Design review of a minibinder against a bacterial RsiG-like domain-containing protein

Target sequence: MTETKRRRIDRIQDEDFLVDLAAIPIDELRARRSMCDDLDVELSYYRRMLHGRMDLLAFEMRRRAGEEQQTLLEALPRILSEGGYSAVPGLPERAVPIEVPDIPSPGRRIVDRALDGDFLARLPSMEDDELRDTQAFLSEVEIEVSTQRRIVYSKLDRLQTELTRRYREGLADPGELLNKA

Starting binder sequence: SPSPLALLDQAVEQNIAKAGQLSPKQIFERIKKKYEELLRDNKIPEEERQEMEKLFQYVKANFQ

All structures here are computed models of binder and target together, and every outcome is a prediction from them, not a measurement.

1. The first trial makes K18R in binder helix 1, where the lysine rests on target V96 and hydrogen-bonds to the backbone of P97 and I98. Predicted affinity is essentially unchanged, so the starting design remains the incumbent, the best so far. Arginine keeps the V96 and P97 contacts but drops the I98 bond, and binder I16 picks up target P77. One long, positive side chain seems to serve as well as the other.

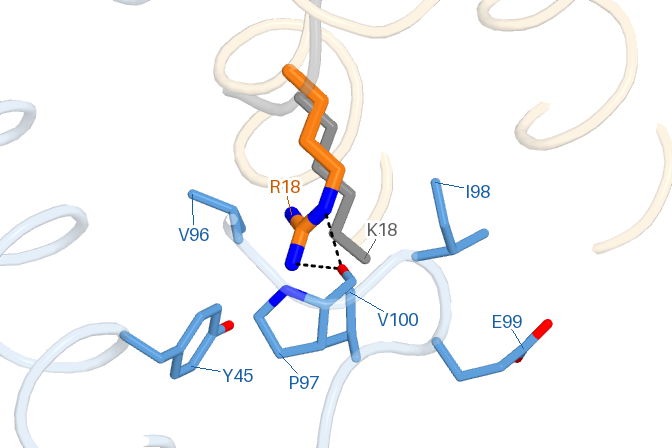
K18R near target V96, P97 and I98, with the old side chain gray, the new one orange and target residues blue. Throughout, dashed lines are the polar contacts of just the one model drawn; a bond that most other predictions lack is treated as absent in the text.

2. In E13N/L22A, the helix 1 glutamate lies against target M49, R53 and L120 and forms a salt bridge with R53, while the loop leucine touches target I98. The pair ranks far lower, and the model cannot place it reliably. Losing the charge or the hydrophobic contact could each be responsible.

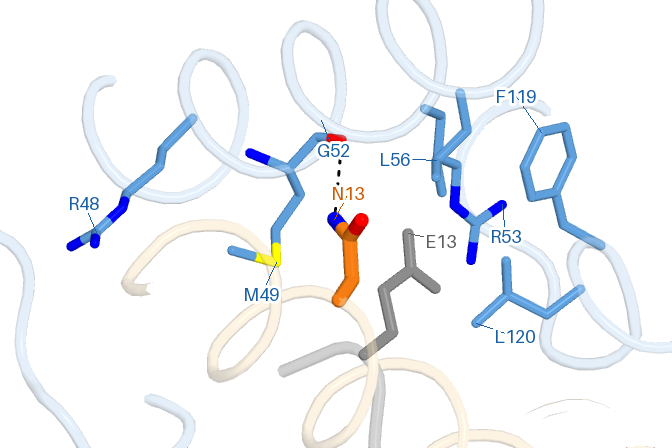
E13N with target M49, R53 and L120.

3. A17V enlarges a helix 1 residue that only grazes target M49 and L80. The substitution is predicted to impair binding, and no dependable pose emerges. Branched valine may crowd the site, and it also suits a helix less well than alanine does.

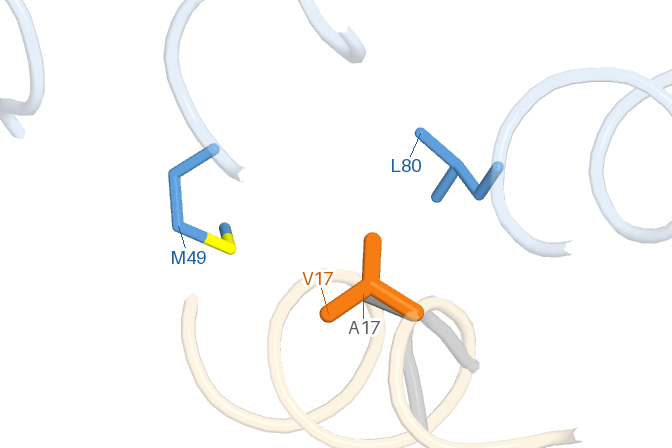
A17V laid onto the earlier design's pose, beside target M49 and L80.

4. F63A removes the ring from a loop residue near the binder's C-terminus that lies on target P77. Predicted affinity falls sharply, and the binder's position becomes uncertain. Aromatic rings stack well against proline, and alanine is probably too small to replace that contact.

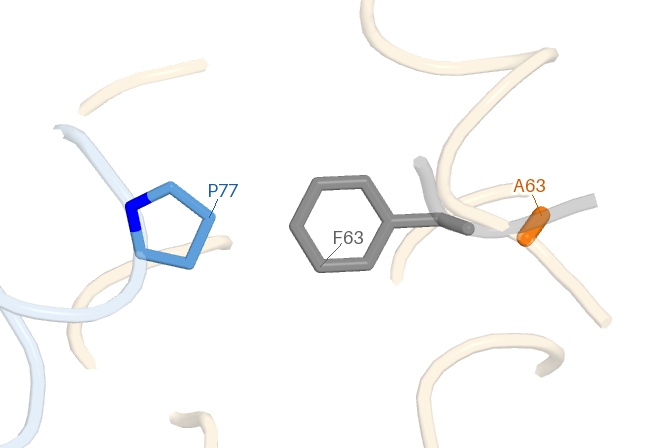
F63A beside target P77.

5. E13F puts an aromatic ring in place of the glutamate that meets target M49, R53 and L120. This is predicted to destabilize the complex greatly, leaving no trustworthy pose. With no second substitution involved, position 13 clearly matters. Hydrophobic bulk apparently cannot make up for the salt bridge to R53.

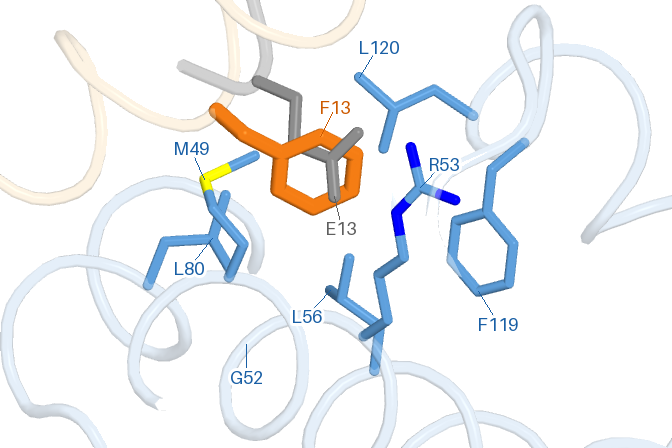
E13F among target M49, R53, F119 and L120.

6. L55H changes a helix 3 leucine at the fringe of target L73. The variant ranks lower and has no well-defined placement. So light a contact explains little, though a polar ring may fit poorly beside L73 or disturb the binder's own packing.

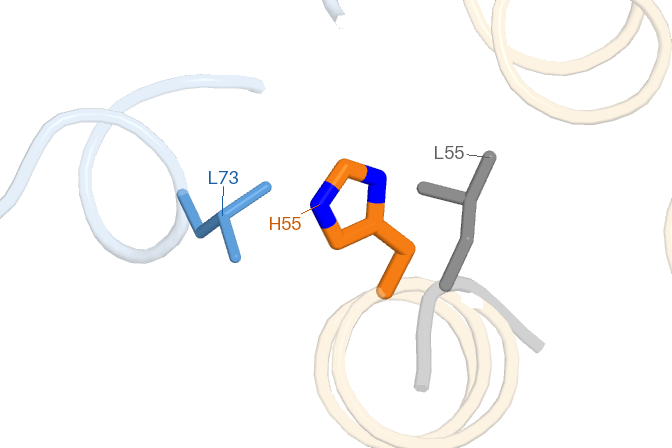
L55H next to target L73.

7. A19Q/Q21F alters the loop after helix 1. Binder A19 brushes target S81, and Q21 sits on target A95 and V96, hydrogen-bonding to the V96 backbone. The pair ranks level with the incumbent and is not kept. Q19 reaches P77 and S81 and bonds to the P77 backbone, while F21 trades V96 for R48. Binder Q10 also gains a bond to the target L115 backbone, and Q14 meets target M49. The gains and losses may simply cancel.

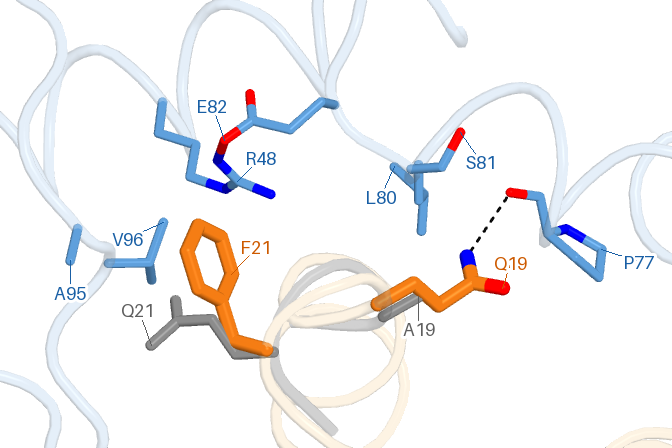
A19Q/Q21F with target R48, P77, S81, A95 and V96.

8. V12L/E13I changes neighbors in helix 1 that both touch target L120, with E13 also contacting M49 and pairing with R53. A steep drop in predicted affinity follows, and the pose is unresolved. As with phenylalanine, a hydrophobic residue at 13 cannot pair with R53. That could account for the result, so V12L cannot be judged separately.

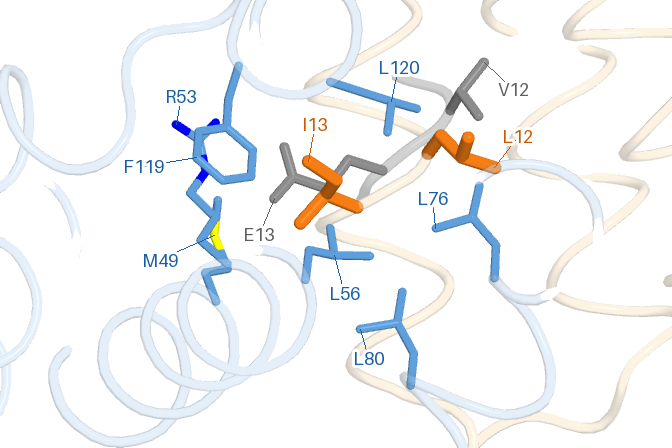
V12L/E13I near target M49, R53 and L120.

9. P24K replaces a helix 2 proline that has no consistent contact with the target. It is predicted to improve binding and becomes the incumbent. K24 makes no lasting contact either. Binder Q10 bonds to the target L115 backbone and Q14 meets target M49, but both did so in trial 7 without benefit. The contacts therefore leave the gain unexplained, and an effect on the binder's own conformation is one possibility.

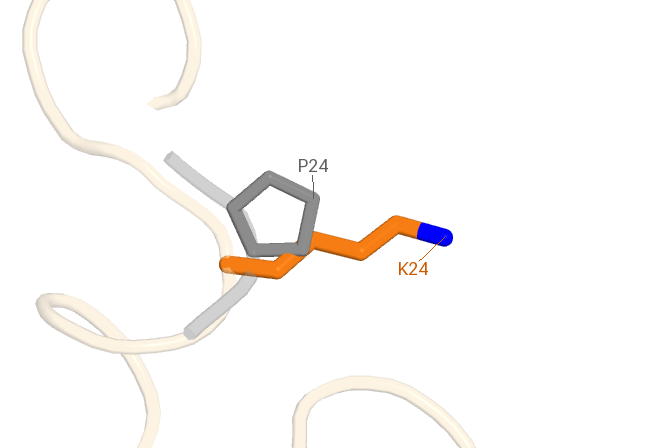
P24K, with no target residue near enough to draw.

10. D9Q/N42H combines substitutions in helix 1 and a loop. Binder D9 lies on target D118 and L120 and hydrogen-bonds to the backbone from D118 to A121, whereas N42 has no regular partner on the target. The pair ranks far higher and is carried forward with P24K.

The pose shifts. Q9 gives up the backbone bonds and rests on L76 and L120, while H42 stays clear of the target. Binder Q10 moves its backbone bond from target L115 to G117, E13 gains target L80 and A17 gains target Y45. Binder V12 leaves L120, and I16 leaves L76. Removing a negative charge beside D118 may let helix 1 seat better, but neither substitution is tested alone.

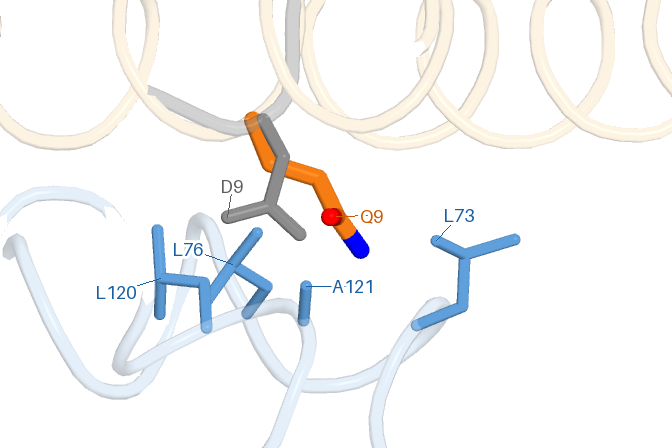
D9Q with the old binder laid onto the new pose, near target L73, L76, L120 and A121.

11. E51M/L55P changes helix 3, where E51 skims target L73 and L55 now sits against it. The complex is predicted to be strongly destabilized, and the incumbent stands. M51 still only skims L73, and P55 moves to target P77. Binder Y58 loses target L73 and E74, and N62 loses P77, despite new contacts from binder V12 and K54. Proline within a helix breaks backbone hydrogen bonding, which makes it the likelier cause.

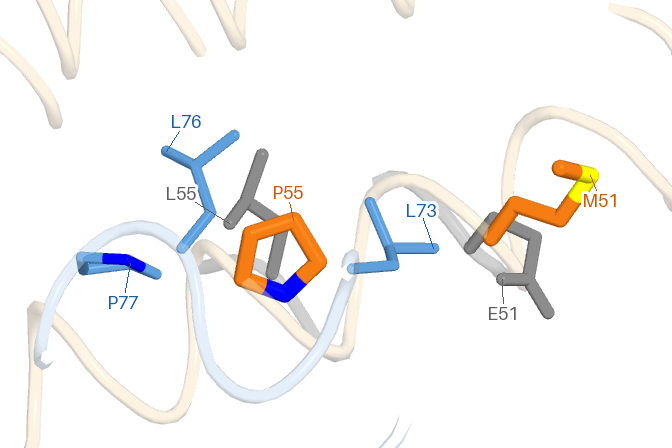
E51M/L55P with target L73, L76 and P77.

12. E13D shortens the glutamate, which in the incumbent touches target M49, L80 and L120 and still pairs with R53. Predicted affinity falls a long way, with no credible pose. Since aspartate keeps the charge, charge alone is not enough. The site appears to need glutamate's length as well, to reach R53 across its hydrophobic neighbors.

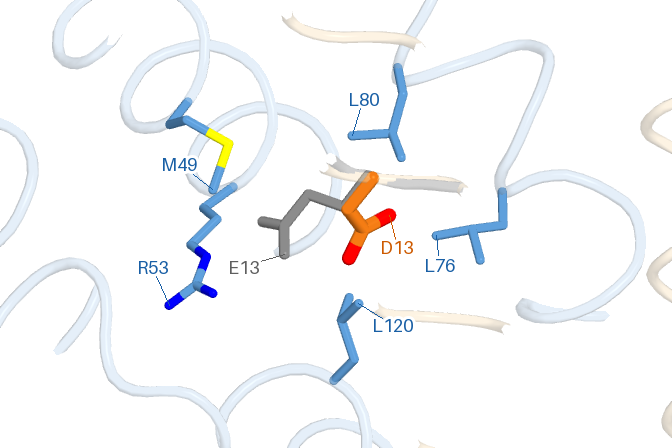
E13D laid onto the earlier design's pose, among target M49, R53, L80 and L120.

13. L55M/V59A alters the helix 3 residues lying on target L73 and P77, respectively. This variant ranks well below the incumbent. M55 holds on to L73, but A59 loses P77, which binder F63 now touches. In helix 1, Q9 loses target L76, E13 loses L120 and A17 loses Y45. Weaker packing in helix 3 may unsettle the whole interface, though the effect cannot be assigned to either substitution.

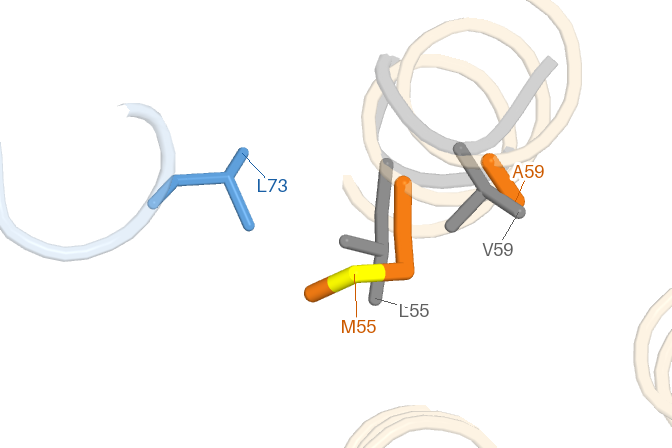
L55M/V59A with the old binder laid onto the new pose, beside target L73.

14. Q21M/E51F replaces the loop glutamine resting on target V96 and I98, along with the helix 3 glutamate at the margin of target L73. Predicted binding holds steady, and the incumbent is retained. M21 lies along target A95, V96 and P97, F51 hardly reaches L73, and binder Y58 loses target P77. Both positions seem tolerant, which fits trial 7 and further points to the proline in trial 11.

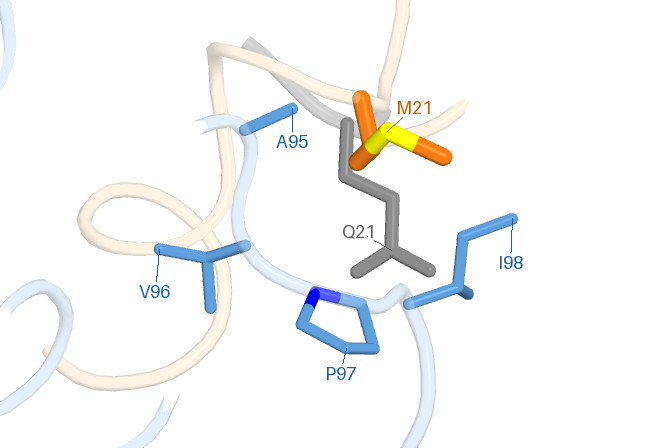
Q21M alongside target A95, V96, P97 and I98.

15. E13Y/Y58N changes the glutamate that pairs with target R53 amid M49, L80 and L120, and the helix 3 tyrosine covering target L73, E74 and P77. The pair is predicted to impair binding severely, and the model finds no settled arrangement. Every replacement of E13 so far has come with a large loss, so this trial cannot show how much the ring of Y58 contributes.

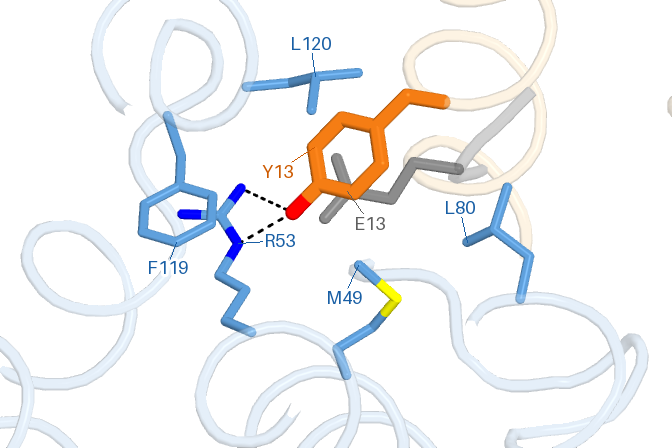
E13Y near target M49, R53, L80 and L120.

16. I16A/K18L changes helix 1, where I16 contacts target P77 and L80 and K18 now contacts target Y45 and I98. Predicted affinity rises, and the pair becomes the incumbent. A16 keeps only L80, and L18 only Y45. Binder L55 and F63 gain target P77, and N62 gains target R78 while losing a hydrogen bond to S81. Binder Q9 leaves target L120. A smaller residue at 16 may let helix 3 close over P77, and leucine may suit the ring of Y45, but their shares are unknown.

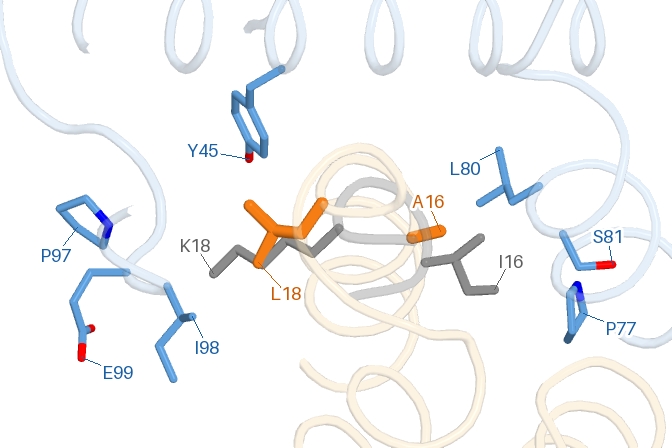
I16A/K18L with target Y45, P77, L80 and I98.

The best design comes from trial 16 and carries D9Q/I16A/K18L/P24K/N42H. It ranks far higher than the start, and its interface is modeled with confidence.

Final binder sequence: SPSPLALLQQAVEQNAALAGQLSKKQIFERIKKKYEELLRDHKIPEEERQEMEKLFQYVKANFQ

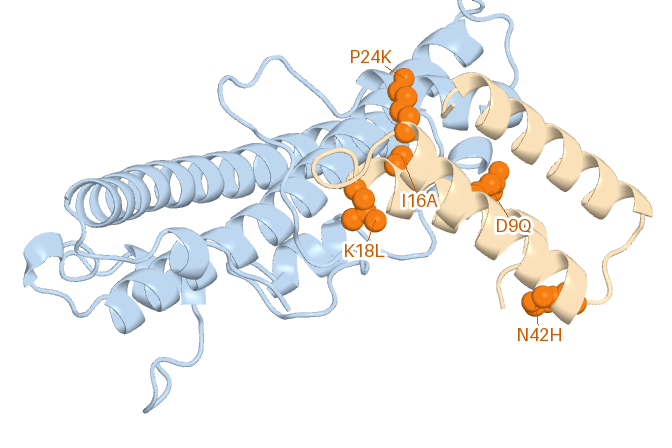
The whole final complex, with the target pale blue, the binder pale orange and side chains that differ from the start as orange spheres.

The predictions favor, above all, glutamate at binder position 13, pairing with target R53 while lying against M49, L80 and L120. Shorter, neutral and aromatic replacements are best avoided. Around it, they favor small residues, with A17 against target Y45, R48 and M49, and A16 against L80. Binder L18 covers target Y45, and neutral Q9 rests on target L76. Positions 9, 16 and 18 are supported only by paired substitutions.

The models also favor an intact helix 3 with hydrophobic and aromatic cover for target L73 and P77, supplied by binder L55, Y58, V59 and the nearby F63. Avoid trimming F63 or putting histidine or proline at 55, and treat smaller residues at 58 and 59 with caution. Binder positions 19, 21 and 51 appear to accept larger side chains without gain. K24 is worth keeping although it makes no steady target contact, while H42 may be only a passenger.